A protein surface made largely of loops poses an awkward problem: a binder must replace the water around its polar groups while fitting closely against scattered nonpolar ones. The site considered here, on an ASCH domain-containing protein from Vibrio, is of this kind, mixing basic side chains, serines and hydrophobic residues. All structures and outcomes below are the expectations of a structure prediction model, not measurements, and real binding may differ.

Target: MAELVEAPSIDNLPFEVALIVRMPHIGHIVDGLKTWEMRSRSSKSGFAIGLIASKSGTIVGEAYFEKVLDPLTDEEYDSHFEKHRVPNSSNEMKEKYKYPWVLKNVKKYKNPIPYTHPSGAVIWVKMRDSIFGK

Starting minibinder: MTALQKLFDEVYYELKRRYGDRARVERRLFRDGSVYFRLNSFELKVSPDGELEYSRNGGPFRPYSAEQNKNFQEQLEQMEVEDLVDFLEDLAQ

The predicted pose of the binder on its target:
Amino acid sequence: MAELVEAPSIDNLPFEVALIVRMPHIGHIVDGLKTWEMRSRSSKSGFAIGLIASKSGTIVGEAYFEKVLDPLTDEEYDSHFEKHRVPNSSNEMKEKYKYPWVLKNVKKYKNPIPYTHPSGAVIWVKMRDSIFGK
Amino acid sequence: MTALQKLFDEVYYELKRRYGDRARVERRLFRDGSVYFRLNSFELKVSPDGELEYSRNGGPFRPYSAEQNKNFQEQLEQMEVEDLVDFLEDLAQ
Repeated sequence: MAELVEAPSIDNLPFEVALIVRMPHIGHIVDGLKTWEMRSRSSKSGFAIGLIASKSGTIVGEAYFEKVLDPLTDEEYDSHFEKHRVPNSSNEMKEKYKYPWVLKNVKKYKNPIPYTHPSGAVIWVKMRDSIFGK
Repeated sequence: MTALQKLFDEVYYELKRRYGDRARVERRLFRDGSVYFRLNSFELKVSPDGELEYSRNGGPFRPYSAEQNKNFQEQLEQMEVEDLVDFLEDLAQ
């Protein structure tokens, strides 16, 4: 269940960084269908993040990056489709992306926030660098 | 090969797989751990510690700012092949 909200003011963003997420996963996340973003590595967690749809030039939502779970076994992967939305037939994804990044309190913005992609940013975009054109 | 060089080597083969002769994709891995990479008219030099210089359309190489380098360096451990491919494709547009 997605919570559709007005985008916050750019002067008062509730997050300092935003995560770039590719299609279709970004859609599943902001629509509330997926709470586990599957990645190949762990990360520091416990902070709010923006959500950027890859190649869109916009911040489409926000979430709380709660924690990273231990890498899933094949059995755990297959039994948690409702969390990660990776089809069982996607063996390459299941072999490569074993770490669930757990997202909570996901909000989808009614009007996505345009941002400027800072040079050097690859998967994380710092808001200070993006909104102010750095 | 360093982790940086391995990542760019994988990116090279992935771009070659996607584009074949439709794109000019080149890389050179140096003994000091640095990388040269080209996608079409965009050229990139990466120092062993992740500092970037770029060139467009055969022009002179220009350094990235200290802040831009810091952004790249901080993300390097979490980068995957697909992330770096997206990064390079966007830069080479």

The model cannot confidently place this 93-residue binder on the target. In what follows, residues belong to the binder unless identified as the target's.

### Step 1: Q75D

Q75D is predicted to improve binding greatly and is carried forward. The binder now has a defined position, with D75, in its second helix, lying against target V122 and I123 and hydrogen bonding to the backbone of target V122, I123 and W124. A short, charged acceptor probably suits this run of backbone amides better than the longer, neutral glutamine.

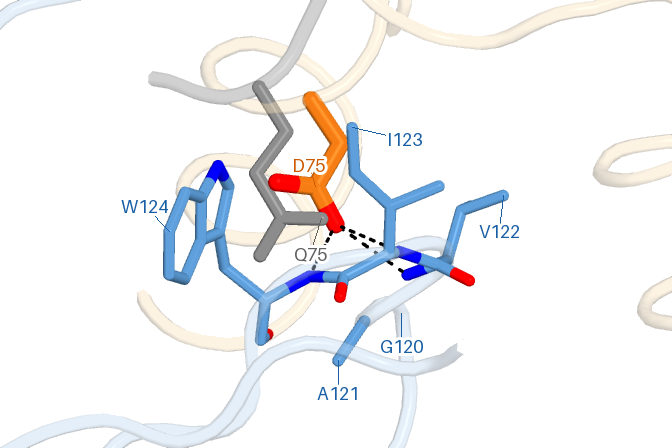
Q75D beside target V122, I123 and W124, with the old side chain gray, the new one orange and target residues blue. Each close-up shows one of several predicted models, with close polar atoms joined by dashes; the description keeps to bonds found in a majority of the models.

### Step 2: Q78E

With Q78E, predicted affinity rises again, and the mutation is kept. At this loop position, both side chains hydrogen bond to target S43 and W124 and touch target W101. Glutamate also fits against the serine, and its charge may strengthen the existing hydrogen bonds.

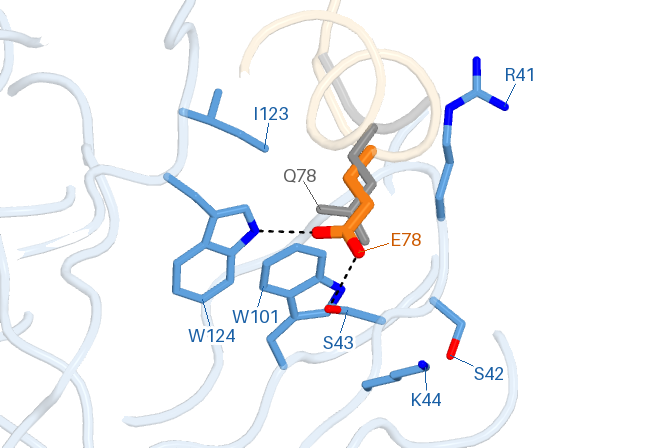
Q78E near target S43, W101 and W124.

### Step 3: Y64W+M79L+F87G

Y64W+M79L+F87G comes out far behind in the prediction and is dropped. Previously, Y64 touched target G120, M79 touched target V122, and F87 covered target G120 to V122. The variant cannot be placed reliably. Losing the phenyl ring is a plausible cause, but its effect is not isolated.

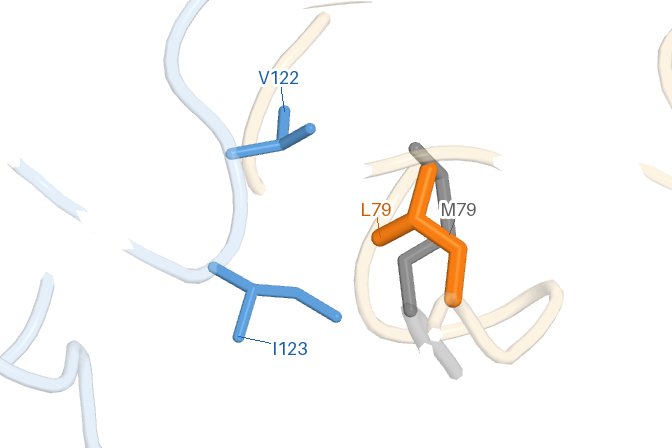
M79L beside target V122 and I123.

### Step 4: D75Q+E80D+E82D

D75Q+E80D+E82D is much less likely to bind, by the model, and is set aside. Q75 still hydrogen bonds to the same stretch of backbone, though without a charge. D80 keeps a hydrogen bond to target S40 but loses that residue's backbone and target Y97. D82 gains a salt bridge to target K96, while D83 loses its bridge to target R39. Undoing step 1 probably contributes, although the shortened acids may too.

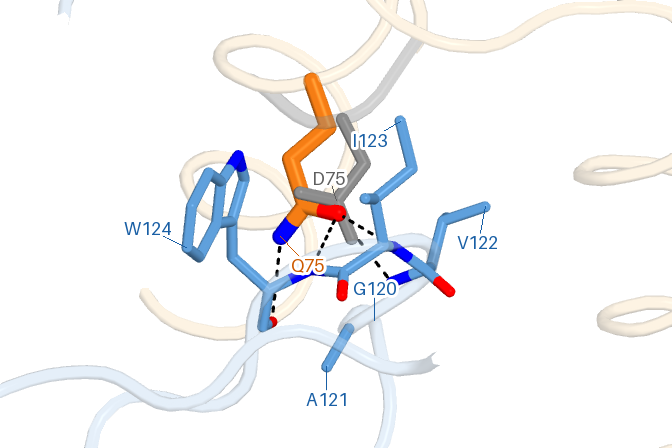
D75Q against target A121 to W124.

### Step 5: N71T+E77I+F87V

Predicted affinity falls sharply with N71T+E77I+F87V, so the step 2 design stays. There, N71 hydrogen bonds to target K126 and the backbone of target S119, the E77 backbone bonds to target R41, and F87 covers target G120 to V122. With the branched replacements, the model finds no dependable arrangement, and their separate effects are unknown.

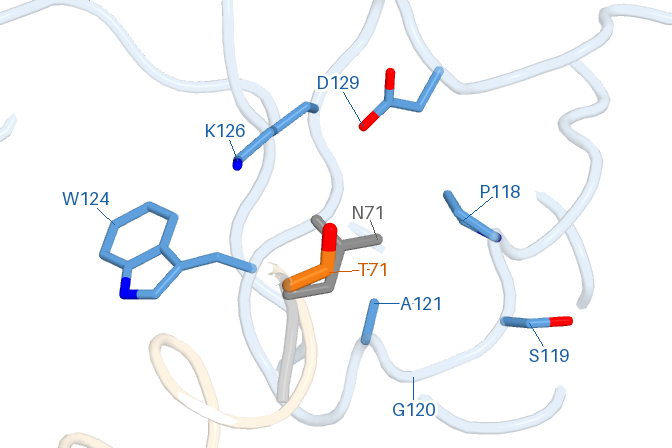
N71T, laid onto the earlier design's pose, near target S119, G120, A121 and K126.

### Step 6: Q68F+E77P+D83E

Q68F+E77P+D83E comes out ahead in the prediction and becomes the best design so far. Q68 touched target S119, and F68 extends that contact to target G120. P77 preserves the backbone hydrogen bond to target R41, and E83 preserves the salt bridge to target R39. That arginine also gains a salt bridge from E80 and a hydrogen bond to the E78 backbone. Broader packing, a stiffer loop and a longer acid could each help, but none is tested alone.

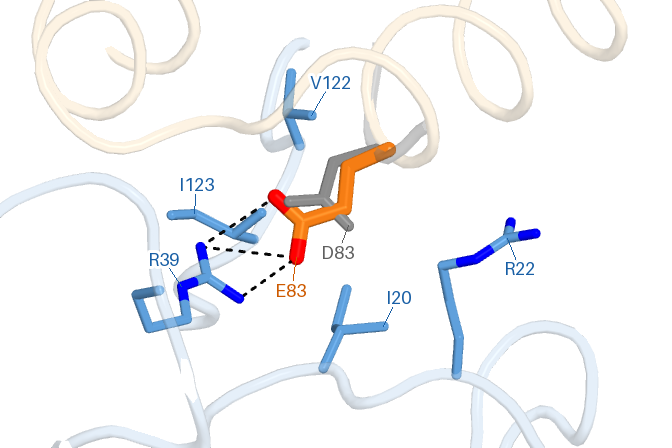
D83E near target R22, R39 and I123.

### Step 7: D75Y

D75Y is predicted to impair binding severely and is discarded. The carboxylate that bonded to the backbone of target V122 to W124 is gone, and the binder's position becomes uncertain. Tyrosine is probably too bulky to stand in for it.

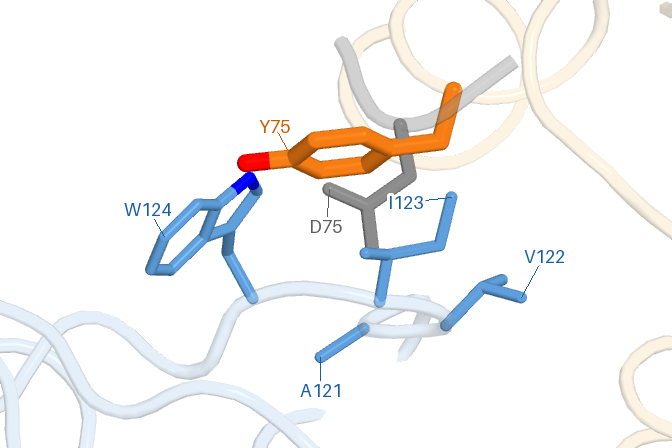
D75Y beside target V122, I123 and W124.

### Step 8: D49K+M79I+F87H

The model puts D49K+M79I+F87H far behind the best design so far. Position 49 has no lasting target contact before or after. I79 retains target V122 and adds target I123, whereas H87 loses target A121. Elsewhere, D75 fits less closely and E10 loses its salt bridge to target K96. These modest shifts do not readily explain so large a drop.

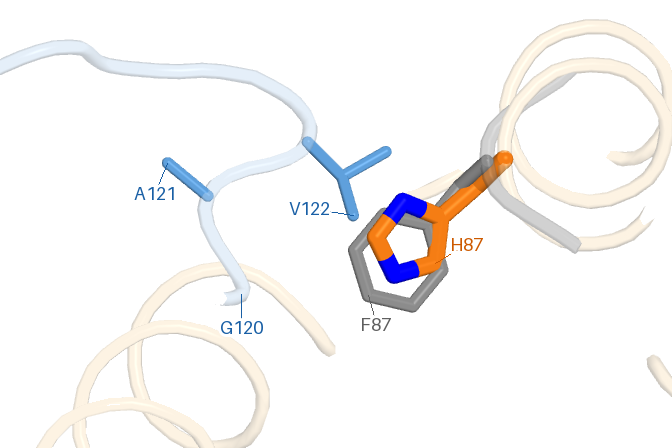
F87H against target G120, A121 and V122.

### Step 9: S41G+V81P+F87H

S41G+V81P+F87H lowers predicted affinity and is not kept. Position 41 forms no persistent contact, P81 only grazes target K96 and Y97, and H87 again misses target A121. Glycine and proline might alter the binder's own backbone, so the histidine cannot be singled out.

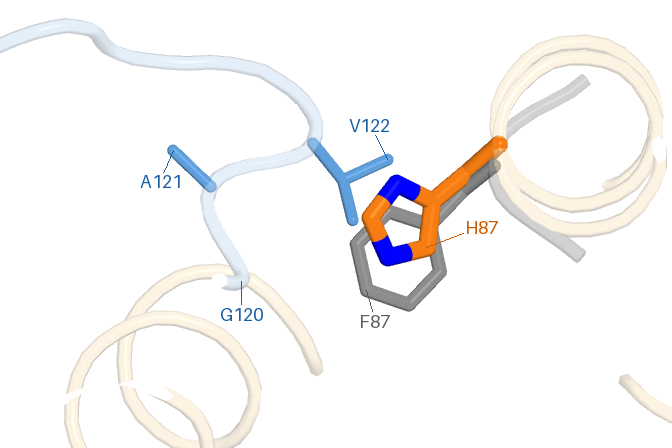
F87H beside target G120 to V122.

### Step 10: M79I

M79I alone leaves predicted binding about the same and is not adopted. Either hydrophobic side chain rests against target V122, although with isoleucine D75 loses its packing there and F87 loses target A121. By itself, this mutation does not account for step 8.

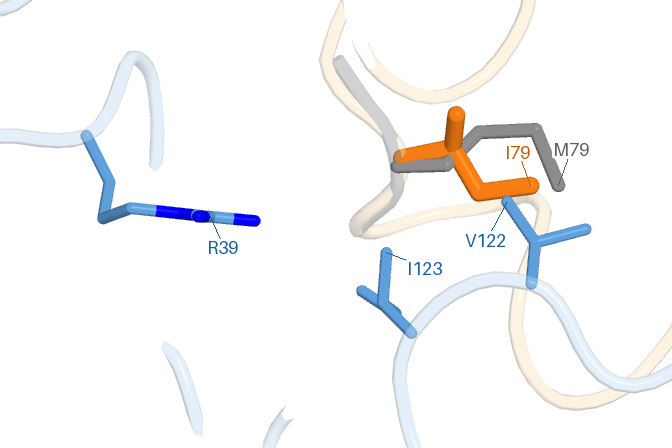
M79I near target R39, V122 and I123.

### Step 11: F42L

F42L comes out level in the prediction, so F42 stays. Neither side chain at this third-strand position engages the target steadily, which is consistent with the lack of effect.

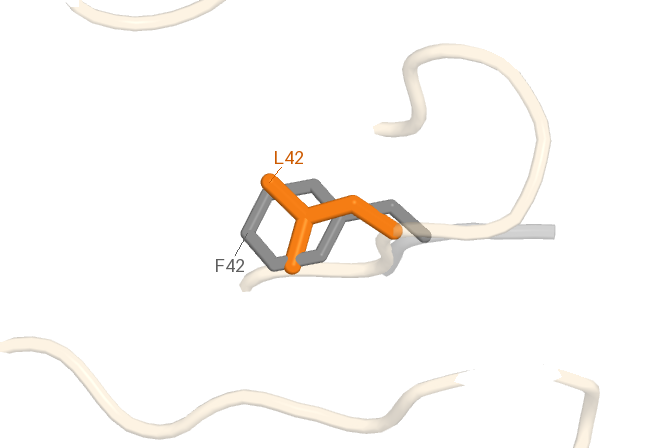
F42L, with no target residue close enough to be drawn.

### Step 12: E10N

Predicted affinity hardly moves with E10N, and the best design so far stands. The first helix loses its salt bridge to target K96, but E82 takes up that lysine, possibly compensating.

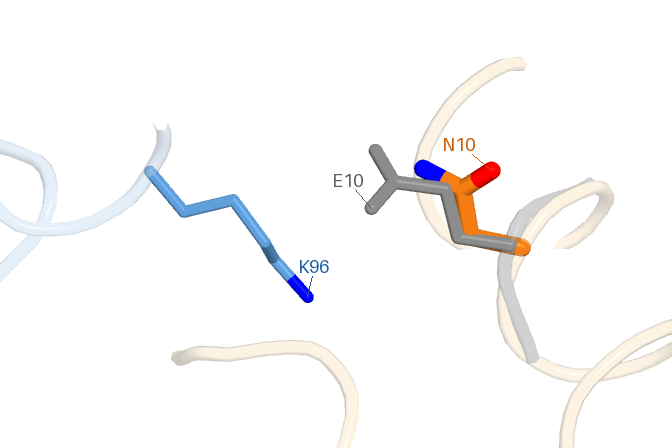
E10N near target K96.

### Step 13: F42L+V81P+F87H

F42L+V81P+F87H is about as likely to bind as the best design so far, by the model, and is not carried forward. L42 and P81 make no sustained target contact, while H87 keeps target G120 and V122 but not A121. Histidine can therefore be tolerated here, and that lost contact alone cannot explain steps 8 and 9.

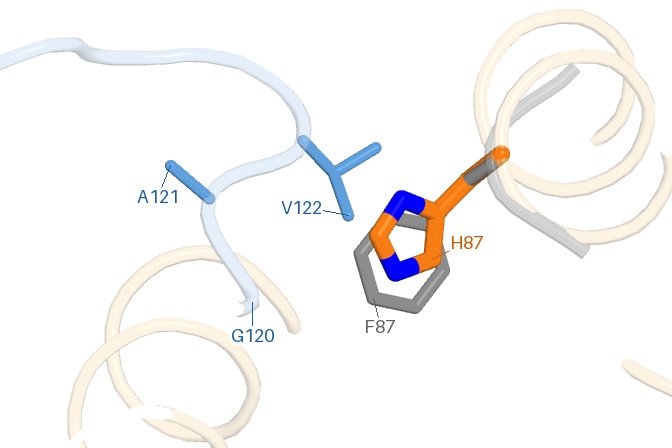
F87H alongside target G120, A121 and V122.

### Step 14: E80D

E80D is predicted to impair binding and is rejected. Aspartate keeps the hydrogen bonds to target S40 and the contact with target Y97, but loses the salt bridge to target R39. The E78 backbone also lets go of that arginine. Since charge is unchanged, the extra reach of glutamate appears to matter.

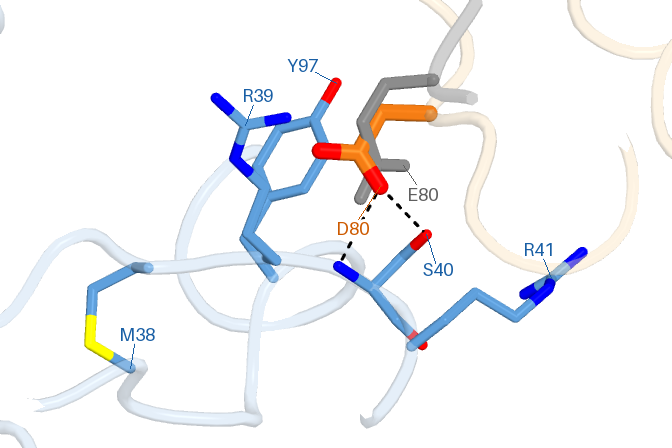
E80D near target R39, S40 and Y97.

### Step 15: D75W

With D75W, predicted affinity falls steeply, and aspartate is retained. As with tyrosine, the model can no longer settle the binder on the target. The large indole presumably neither fits against the backbone of target V122 to W124 nor accepts its hydrogen bonds.

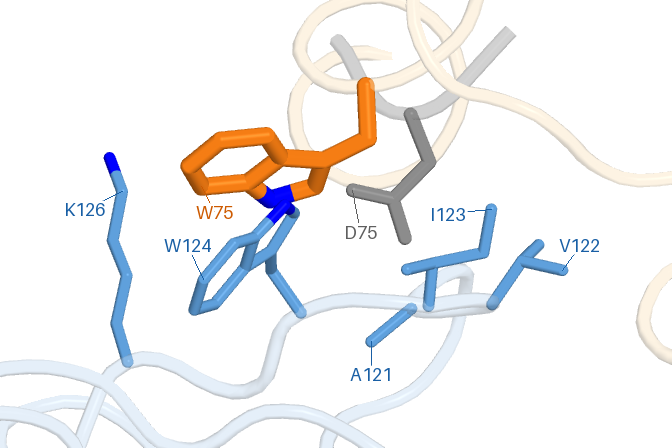
D75W near target A121 to W124 and K126.

### Step 16: V11A+K45L+D49K

V11A+K45L+D49K makes little difference to predicted binding and is left out. None of these positions holds a target contact, and E82 again replaces E10 at target K96. Every mutation from step 8 has now appeared in a neutral variant, suggesting that the loss there depends on their combination.

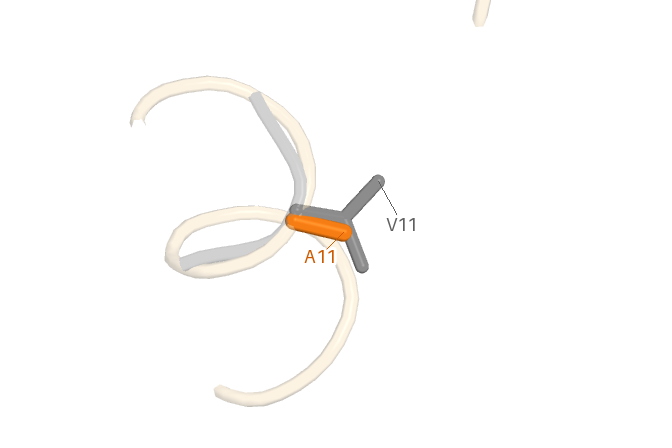
V11A, with no target residue near enough to be shown.

### What the target asks of a binder

The best design overall is that of step 6, which carries Q68F+Q75D+E77P+Q78E+D83E. It comes out far ahead of the start in the prediction, with a confidently modelled interface.

Final minibinder: MTALQKLFDEVYYELKRRYGDRARVERRLFRDGSVYFRLNSFELKVSPDGELEYSRNGGPFRPYSAEFNKNFQEDLPEMEVEELVDFLEDLAQ

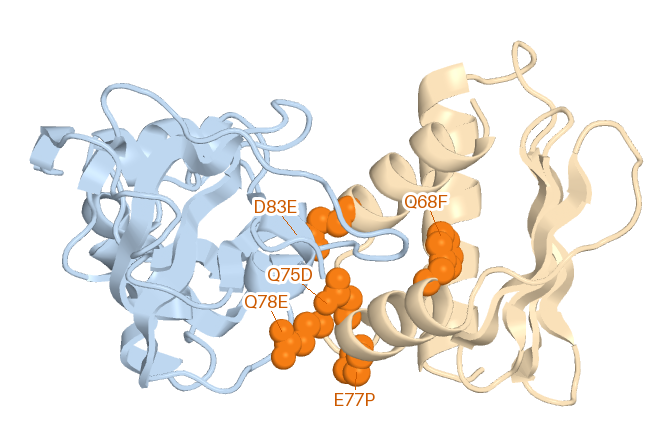
The final complex, with the target pale blue, the binder pale orange and side chains that differ from the start as orange spheres.

Above all, the predictions favor a short carboxylate at position 75, facing the backbone of target V122 to W124. They also favor glutamate at 78, for target S43 and W124, and at 80, where it reaches target R39. Acids at 74, 83, 86 and 90 pair with target K126, R39, R22 and K55, respectively, though their individual worth is untested. Around target S119 to V122, the favored design places aromatic rings at 68, 72 and 87, a hydrogen-bonding asparagine at 71, and a hydrophobic side chain at 79, where methionine and isoleucine serve about equally.

The predictions argue against bulky aromatics or glutamine at 75 and a shortened acid at 80. Removing the ring at 87 also looks risky, although that evidence comes only from combined mutations, and even individually tolerable changes may be costly together.